Designing a minibinder against ribonuclease VapC

The target is ribonuclease VapC from Methylobacteriaceae, a member of a family best known as the toxins of bacterial toxin–antitoxin systems.

Target sequence: MPSDAVPVAGRVFVDTNVFLYARDDRFPEKQAMARHWLEVLADRGLIVVSPQVLGELHAVILRGRLPIDPEDAQQTTLPLEEWSEGATDLALVGDAWSLWEQTRFQWWDCVILGSAIRAGCRFLLSEDYQHGREVEGMTIVNPFRALPESIFANS

Starting binder, 73 residues: MSSLSASEILSRLFGGEDIDYSLPFLYYSRAASRIAEENGDETLRELLAEMGDPRPKSRKEYYDYYDYYFFRR

Structure prediction before any mutation:
């Protein structure tokens, strides 16, 4: 009975800040941890993002906040499209409104939550939210307060 | 057009491959130790002590050690 027979909807929506830390040389411990999480999740096919995450990452690169030349922004970010699911459509806007009513998070954070929930993600990996909080069955995980094995349910 | 492996995707994001993973492992170990202390997680602390500082020379070595201790015990 292979492990994929357990529908461990352990897919993980990865917020923009995790990708930013992976290239941010100012915080070497956070960089190493962000890269570790990404590598573990990617090796297992668990990463999900959305067009919003890709757009936010691209915008940060173009503003010169990472050690990535703006000319290289597209070649850095476009491969991540392999992990992108969904579109920012009117249905998502409606879902985000309901999430704002539940959480009172900032609007764009509610859109991220909506994207992750629509994709069926079990976890949202982000530094910016409340670690351990559950929203509609999805658990928020701070990559700097937990290790990847904590999400595989075998501890 | 977009048949990149997970490894290739991350290589583009990270700005190339690190050949020597010993420093990344050191930073991971420090962060993991802090997490264990903050959470009172004795099991994790003991696991990290058993891993020690193997100074992996490659991504493969790094994850061979990690997988052995975290998923194959």
């Amino acid at each position: 009975m292979p492990s994929d027979a357990v529908p461990v909807a352990g897919r993980v929506f990865v917020d923009t800040n995790v990708f930013l830390y992976a290239r941010d040389d100012r915080f070497p411990e956070k960089q190493a941890m962000a890269r570790h999480w990404l590598e573990v999740l990617a090796d297992r096919g668990l990463i999900v993002v959305s067009p919003q995450v890709l757009g936010e990452l691209h915008a940060v690169i173009l503003r010169g906040r990472l050690p990535i030349d703006p000319e290289d922004a597209q070649q850095t970010t476009l491969p991540l499209e392999e992990w992108s699911e969904g579109a920012t459509d009117l249905a998502l806007v409606g879902d985000a409104w309901s999430l704002w009513e539940q959480t009172r998070f900032q609007w764009w954070d509610c859109v991220i939550l909506g994207s992750a929930i629509r994709a069926g993600c079990r976890f949202l990996l982000s530094e910016d939210y409340q670690h351990g909080r559950e929203v509609e069955g999805m658990t928020i995980v701070n990559p700097f307060r937990a290790l990847p094995e904590s999400i595989f349910a075998n501890s | 057009m977009s048949s990149l492996s997970a490894s290739e995707i991350l290589s583009r994001l990270f700005g190339g491959e690190d050949i020597d993973y010993s420093l990344p492992f050191l930073y991971y170990s420090r962060a993991a130790s802090r997490i264990a202390e903050e959470n009172g997680d004795e099991t994790l602390r003991e696991l990290l002590a058993e891993m020690g500082d193997p100074r992996p020379k490659s991504r493969k070595e790094y994850y061979d050690y990690y997988d052995y201790y975290f998923f194959r015990r």

The site is mostly helical. Binder helix 1 lies against target Phe19, Leu38, Ala42, Pro79, Leu80 and Trp83. Helices 2 and 4 meet the target stretch from Pro28 to Glu39, and helix 2 also reaches the target loop around Leu147. All structures and binding effects described here are model predictions, and experiments might show something different.

The first step, Tyr27→Asn/Arg59→Lys/Tyr66→Ala, is predicted to stabilize the complex. Asn27 still rests on target Pro28 and Glu29, and Lys59 keeps the salt bridge to target Glu39. Ala66 gives up the tyrosine's packing on target His36 and Val40 and its hydrogen bond to Glu149. Meanwhile binder Tyr28 gains target Ala32 and Leu147, and binder Tyr63 gains target His36, so removing bulk may let these rings settle. All three replacements enter the working design.

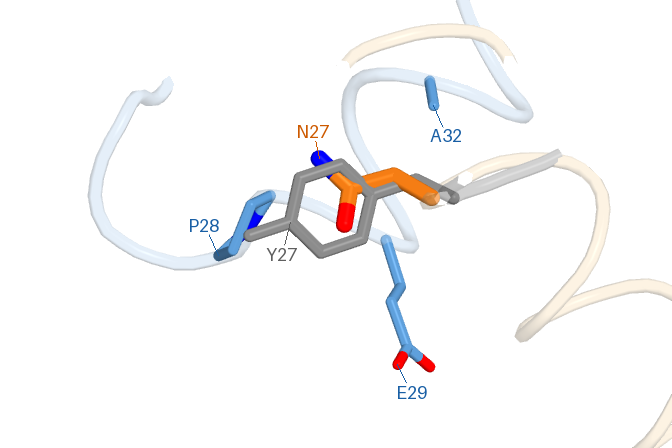
Tyr27→Asn beside target Pro28, Glu29 and Ala32, with the old side chain in gray, the new one in orange and target residues in blue. Only one of the repeated predictions is pictured each time, with dashes for its possible hydrogen bonds; the description keeps to bonds found in a majority of the models.

With Tyr28→Asn/Leu44→Gln/Tyr63→Asp, the binder is much less likely to bind, by the model. Tyr28 had covered target Ala32, Met33, His36 and Leu147, and Tyr63 had covered His36 and Glu39; neither small polar substitute holds a steady contact. The binder adopts a different pose, with Gln44 moving from target Leu147 to Glu149 and Phe152. Losing both rings around target His36 is a plausible cause.

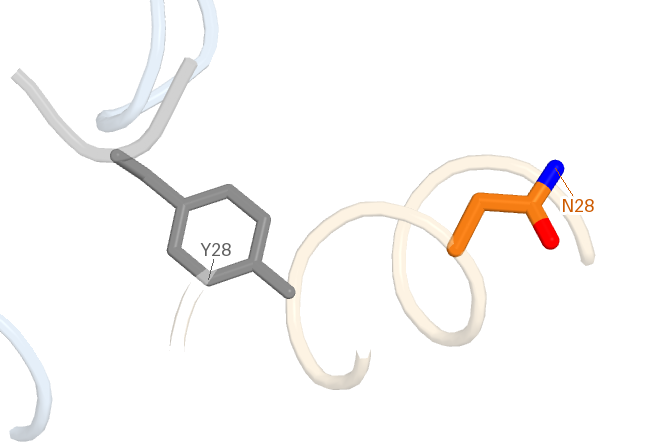
Tyr28→Asn, with the old binder laid onto the new pose and no target residue near enough to draw.

Arg12→Ile/Asn27→Arg/Asn39→Glu/Tyr63→Asn is predicted to destabilize the complex greatly. Ile12 stays on target Pro79, but Arg27 and Asn63 lose their predecessors' packing, and binder Glu39 finds no partner. The pose shifts, and target Arg35 loses both a backbone hydrogen bond from binder Phe14 and a salt bridge with binder Asp18.

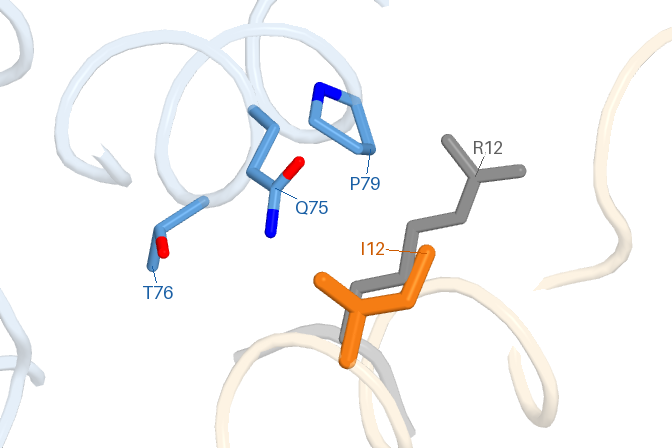
Arg12→Ile with target Gln75, Thr76 and Pro79.

The model makes Arg12→Lys/Asn27→His/Arg30→Gln/Asn39→Ala far less likely to bind. Lys12 retains target Pro79, while His27 leaves target Pro28 and Glu29 for Met33 and Leu147. Gln30 and Ala39 drop contacts that were already faint. In the shifted pose, binder Glu17 takes over the salt bridge to target Arg35 but sits near target Asp25, where the like charges may repel.

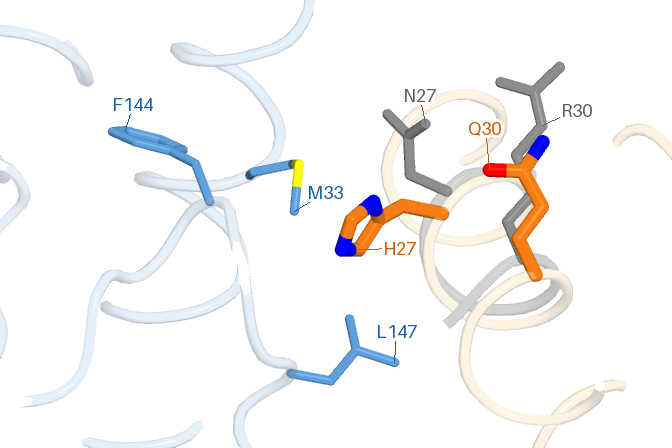
Asn27→His and Arg30→Gln with target Met33, Phe144 and Leu147, the old binder laid onto the new pose.

Leu13→Phe/Ile35→Val/Phe71→Ser leaves predicted stability about unchanged. Where the leucine packed only on target Phe19, Phe13 also reaches Arg23, Leu57, Thr76 and Leu80. Against that, Val35 loses target Phe144 and Ala146, Ser71 loses target Phe152, and binder Phe14 gives up target Ala22 and its bond to Arg35. Gains and losses may cancel, and the working design stays as it is.

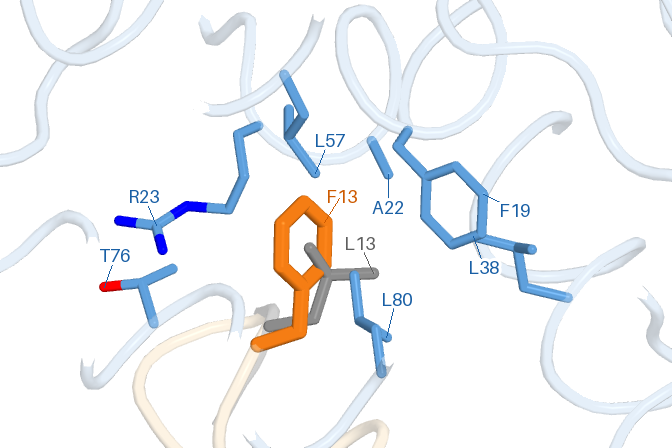
Leu13→Phe among target Phe19, Ala22, Arg23, Leu38, Leu57, Thr76 and Leu80.

A large predicted destabilization follows Leu4→Asn/Ile9→Val/Lys59→Phe. The model cannot place this binder reliably, so only the old contacts offer clues. Leu4 lay on target Pro79, and Ile9 on Pro79, Leu80, Glu82 and Trp83. Asparagine and valine offer that patch less nonpolar surface, and phenylalanine cannot replace the salt bridge from Lys59 to target Glu39.

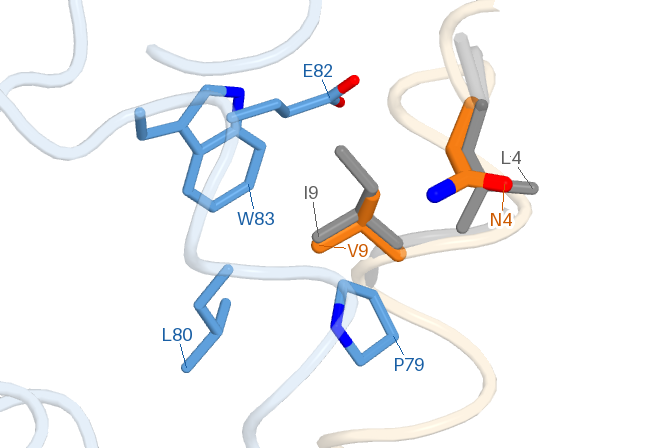
Ile9→Val and Leu4→Asn with target Pro79, Leu80, Glu82 and Trp83.

Ser2→Asn/Arg12→Gln/Phe70→Leu makes binding much less likely, by the model. Gln12 only grazes target Pro79, on which the arginine packed, while positions 2 and 70 have little contact before or after. The pose shifts and binder Phe14 loses its hold on target Glu39. All three replacements of Arg12 have come with a shift, which suggests that it helps seat helix 1, though none was tested alone.

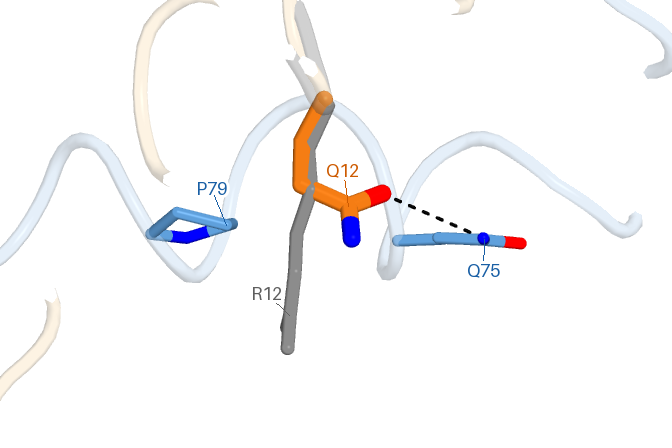
Arg12→Gln beside target Gln75 and Pro79.

Asn39→Asp/Tyr62→Trp/Tyr63→Trp/Phe70→Lys is predicted to destabilize the complex severely, and no reliable arrangement emerges. Both tyrosines had packed on target His36, with Tyr62 also hydrogen bonding to it. Two larger rings may crowd that spot, and tryptophan lacks the tyrosine hydroxyl. The new charges at binder positions 39 and 70, both at the fringe of the interface, could also contribute.

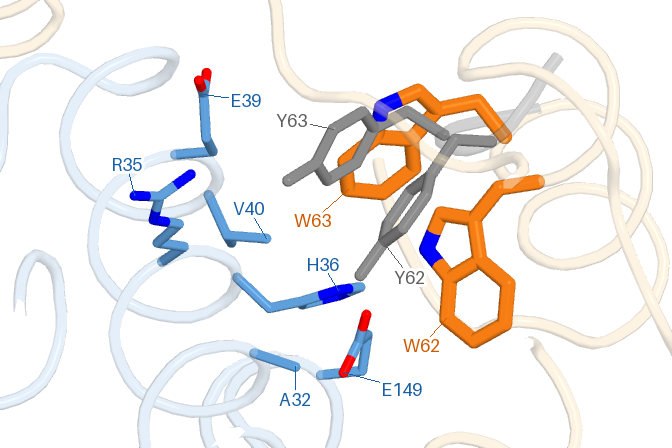
Tyr63→Trp and Tyr62→Trp, laid onto the earlier design's pose, with target Ala32, Arg35, His36, Glu39, Val40 and Glu149.

For Ala6→Ile/Gly15→Gln/Tyr28→Glu, modelled binding is far less likely, and the binder's position is uncertain. Glu28 would put a charge against the largely nonpolar surface of target Ala32, Met33 and Leu147. Ile6 adds bulk where alanine met target Ala42, and Gln15 removes a flexible loop glycine near target Arg23. Any of these could be costly.

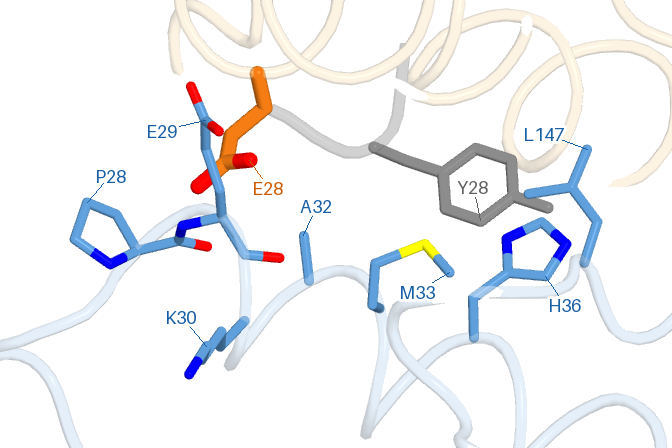
Tyr28→Glu, laid onto the earlier design's pose, with target Pro28, Glu29, Lys30, Ala32, Met33, His36 and Leu147.

Leu10→Val/Tyr28→Phe/Lys59→Ile/Ala66→Gly is also predicted to be strongly destabilizing, with no dependable pose. Valine may be too short to span target Leu38, Glu39, Ala42 and Trp83 as Leu10 did. Ile59 removes the charge facing target Glu39, and Gly66 may loosen helix 4. Phe28 keeps the ring, but in this company it cannot show whether the hydroxyl matters.

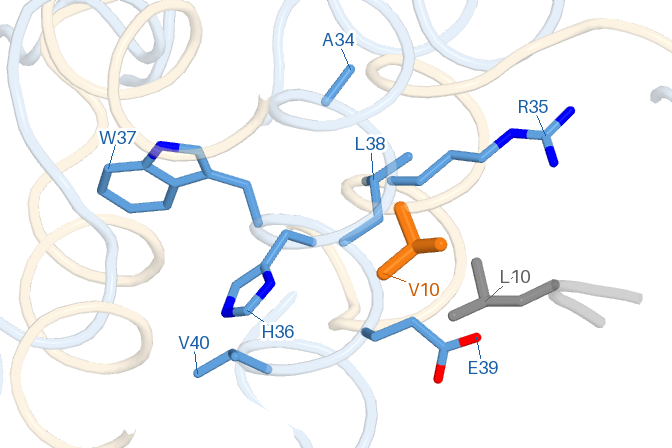
Leu10→Val, laid onto the earlier design's pose, with target Ala34 through Val40.

By the model, Ala6→Asn/Phe14→Leu/Phe70→Pro is much less likely to bind, and again the binder has no settled placement. Leu14 is smaller than the ring that lay on target Ala22, Arg35, Leu38 and Glu39. Asn6 brings a polar group up to target Ala42, and proline at position 70 could break the end of helix 4. This step cannot separate those effects.

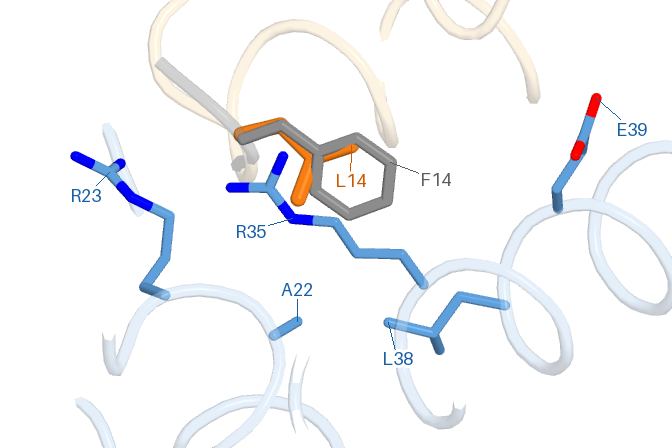
Phe14→Leu with target Ala22, Arg23, Arg35, Leu38 and Glu39.

Ile9→Arg/Leu13→Phe/Pro24→Leu/Phe71→Ser is predicted to stabilize the complex. Arg9 packs on target Pro79, Glu82 and Trp83 as isoleucine did, and adds a salt bridge to Glu82 and a hydrogen bond to the Pro79 backbone. It no longer touches target Leu80, but Phe13 covers that residue along with Phe19, Arg23 and Thr76. Leu24 packs on target Ala32, which the proline only brushed.

The gain comes despite Ser71 losing target Phe152, binder Leu4 leaving target Pro79, and binder Phe14 losing target Ala22 and its bond to Arg35. Phe13 and Ser71 brought no net change when combined with Val35, so Arg9 and Leu24 are plausible contributors, although keeping Ile35 may also matter. All four replacements join the working design.

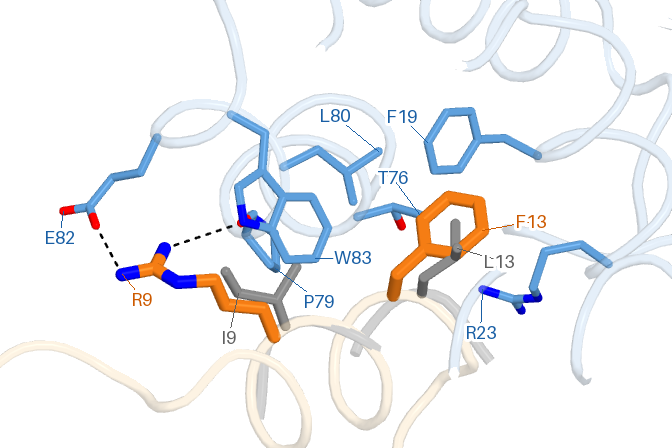
Leu13→Phe and Ile9→Arg with target Phe19, Arg23, Thr76, Pro79, Leu80, Glu82 and Trp83.

Phe13→Thr/Tyr28→Gln/Arg30→Tyr/Ala32→Lys sharply destabilizes the predicted complex, leaving no trustworthy pose. Threonine is probably too small for the space between target Phe19 and Leu80. Gln28 removes the ring that packed on target His36 and, in the new working design, also hydrogen bonded to it. Tyr30 takes away a positive charge beside target Glu29, and Lys32 puts one against nonpolar target Leu147.

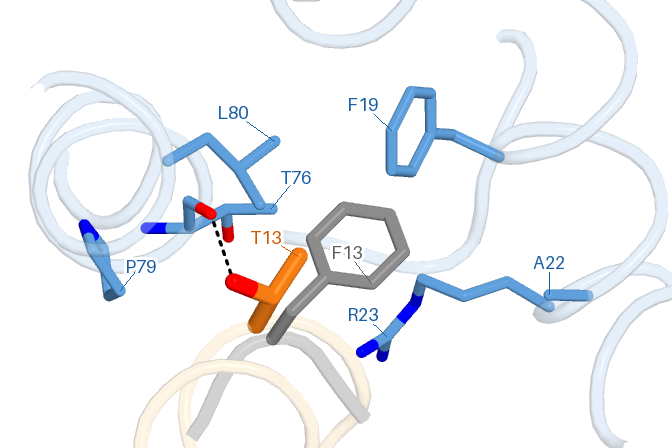
Phe13→Thr with target Phe19, Ala22, Arg23, Thr76, Pro79 and Leu80.

The binder carrying Leu10→Ile/Tyr28→Ile/Arg30→Lys/Asn39→Ser is less likely to bind, by the model. Ile10 and Lys30 preserve the old contacts, and Ser39 loses only a faint one. Ile28 still packs on target Ala32, Met33 and His36, but misses Leu147 and cannot form the hydrogen bond. Binder Ala32 also leaves target Leu147, and binder Arg34 trades its salt bridge with target Glu29 for a bond to the Phe144 backbone. Isoleucine seems only a partial substitute for Tyr28.

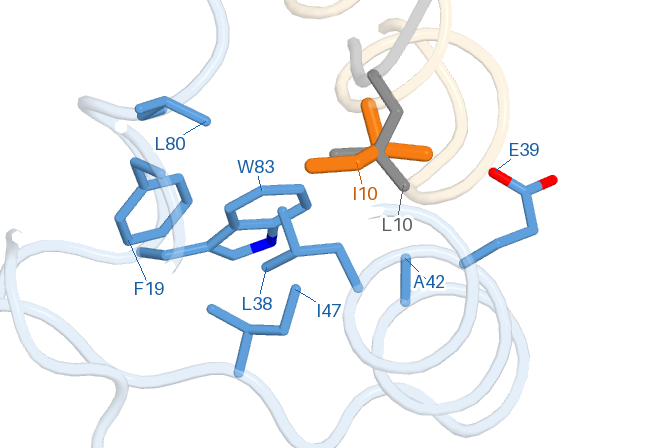
Leu10→Ile with target Phe19, Leu38, Glu39, Ala42, Ile47, Leu80 and Trp83.

Glu17→Phe/Asn27→Arg/Lys59→Asn is predicted to destabilize the complex heavily. Two salt bridges disappear, from Glu17 to target Arg35 and from Lys59 to target Glu39. Arg27 touches target Pro28 but does not pair with Glu29, and binder Tyr28 slips off target Ala32 and Leu147. New packing by binder Leu24 on target Arg35 and a hydrogen bond from Tyr28 to target Glu149 evidently do not compensate.

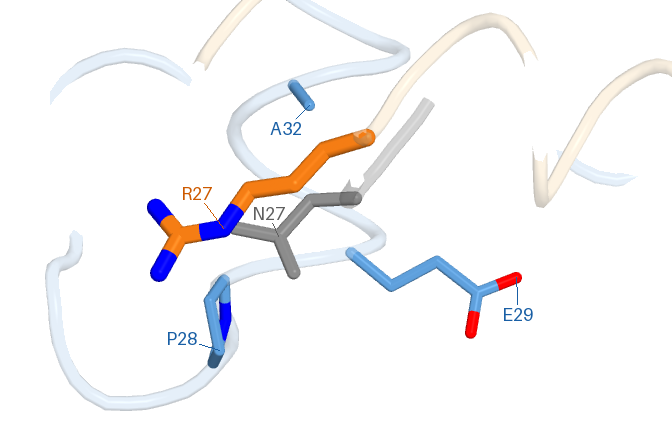
Asn27→Arg beside target Pro28, Glu29 and Ala32.

With Ser7→Asn/Arg34→Glu/Leu44→Trp/Arg73→Lys, the modelled complex is destabilized. Asn7 gains a hydrogen bond to target Asp43, but the charge reversal at position 34 removes the salt bridge to target Glu29. Trp44 fails to keep the leucine's packing on target Leu147, and Lys73 loses a marginal touch there. The pose shifts, drawing binder Leu10 off target Ala42 and binder Tyr28 off target Ala32.

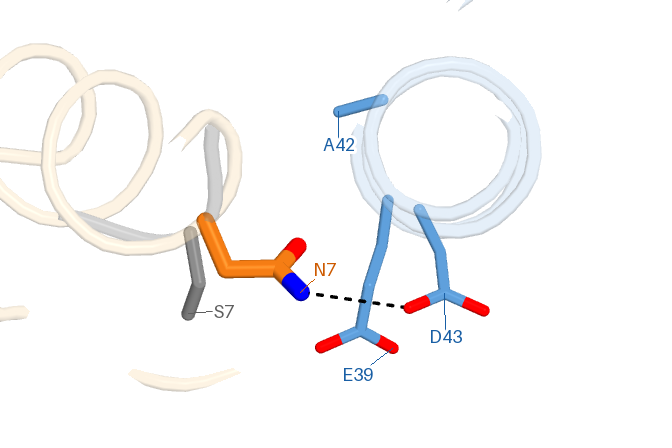
Ser7→Asn with target Glu39, Ala42 and Asp43.

Arg9→Ile/Arg34→Lys/Tyr63→Asp/Ala66→Thr lowers the modelled likelihood of binding. Ile9 regains target Leu80 but forfeits the arginine's salt bridge and hydrogen bond. Asp63 replaces a ring on target His36 and Glu39 with a negative charge close to target Asp43. Lys34 keeps the bridge to target Glu29 and Thr66 adds packing on His36, so positions 9 and 63 are the likelier sources of the loss.

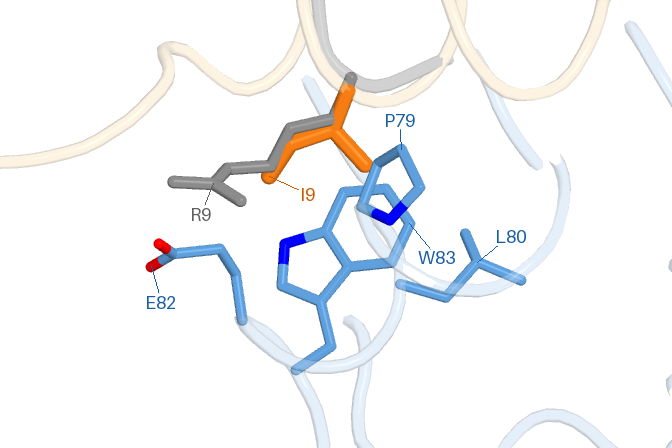
Arg9→Ile with target Pro79, Leu80, Glu82 and Trp83.

Ala6→Tyr/Asn27→Arg/Arg30→His/Ile35→Leu is far less likely to bind, by the model. Tyr6 extends beyond target Ala42 to Gly45, Ile47 and Trp83, Arg27 trades target Glu29 for Ala32, and His30 hydrogen bonds to Glu29. Leu35 exchanges target Phe144 and Ala146 for Leu147. Binder Phe14 loses target Leu38 and binder Tyr28 loses target Ala32, perhaps displaced by the added bulk, but the contacts do not explain so large a drop.

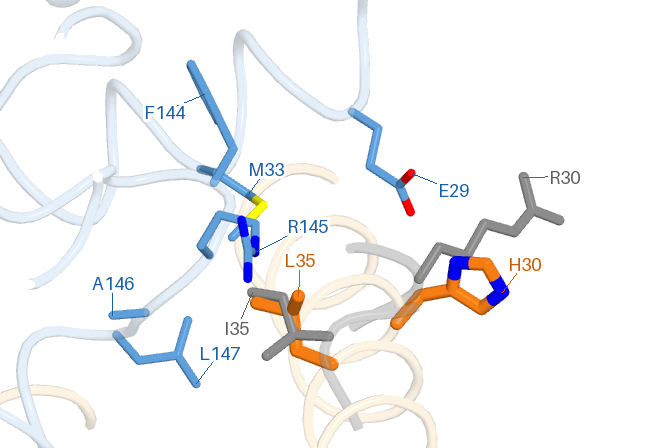
Ile35→Leu and Arg30→His with target Glu29, Met33, Phe144, Arg145, Ala146 and Leu147.

Ser7→Asn/Phe14→Leu/Ile35→Val/Tyr63→Phe is about as likely to bind as the working design, by the model, and is not adopted. Phe63 keeps the packing on target His36 and Glu39, suggesting that the ring matters more than the hydroxyl. Asn7 bonds to target Asp43, Val35 touches target Arg145 and Leu147, and Leu14 retains only target Arg35. Since Leu14 is tolerated here, its earlier collapse may owe more to the accompanying Asn6 or Pro70.

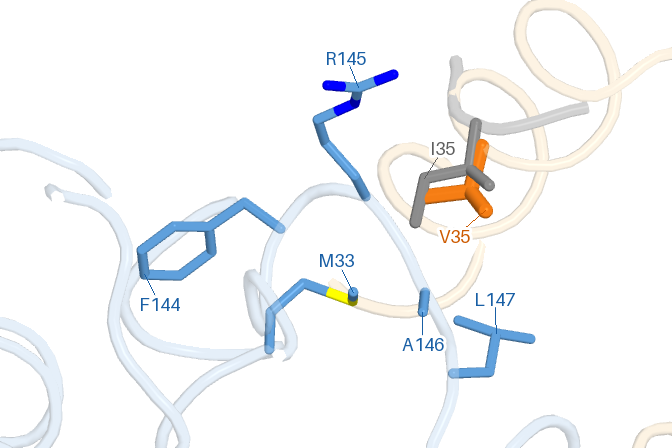
Ile35→Val with target Met33, Phe144, Arg145, Ala146 and Leu147.

The best design overall is therefore the starting binder with Ile9→Arg/Leu13→Phe/Pro24→Leu/Tyr27→Asn/Arg59→Lys/Tyr66→Ala/Phe71→Ser. By the model it is far more likely to bind than the start, and its interface is predicted with confidence.

Final sequence: MSSLSASERLSRFFGGEDIDYSLLFLNYSRAASRIAEENGDETLRELLAEMGDPRPKSKKEYYDYADYYFSRR

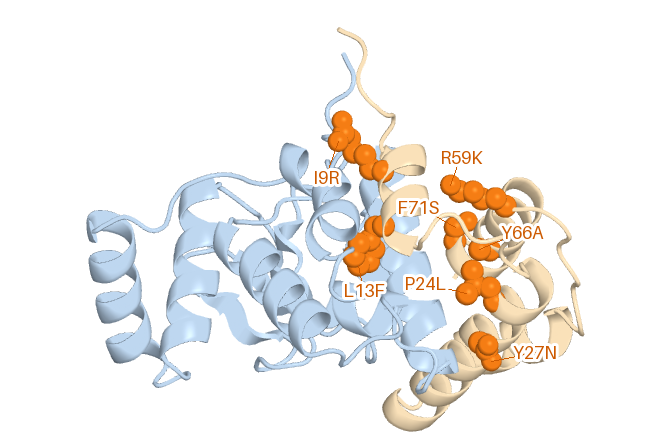
The whole final complex, with the target in pale blue, the binder in pale orange and the side chains that differ from the start as orange spheres.

Because every step combined several replacements, the preferences at single positions remain inferences. On binder helix 1, the predictions favor arginine at 9, whose stem packs on target Pro79 and Trp83 while its charge meets Glu82. They favor leucine at 10 against target Leu38 and Ala42, and a large nonpolar residue at 13 against target Phe19, with phenylalanine also reaching Leu80. Arg12 is best kept on target Pro79, while position 14 appears to accept phenylalanine or leucine.

Around target His36, the predictions favor tyrosines at binder positions 28 and 62 and tyrosine or phenylalanine at 63, with Tyr28 also covering target Met33 and Leu147. Nonpolar residues suit binder positions 24, 32, 35 and 44, which pack on target Ala32 and the loop from Phe144 to Leu147. The favored charges are complementary: binder Glu17 for target Arg35, and positive residues at binder 34 and 59 for target Glu29 and Glu39.

The predictions disfavor combinations that put small polar or acidic residues at binder positions 28 or 63, tryptophans at both 62 and 63, anything larger than alanine at 6, or arginine or histidine in place of Asn27. They favor keeping the rings seated around target His36 and the salt bridges intact over adding bulk at the edge of the site.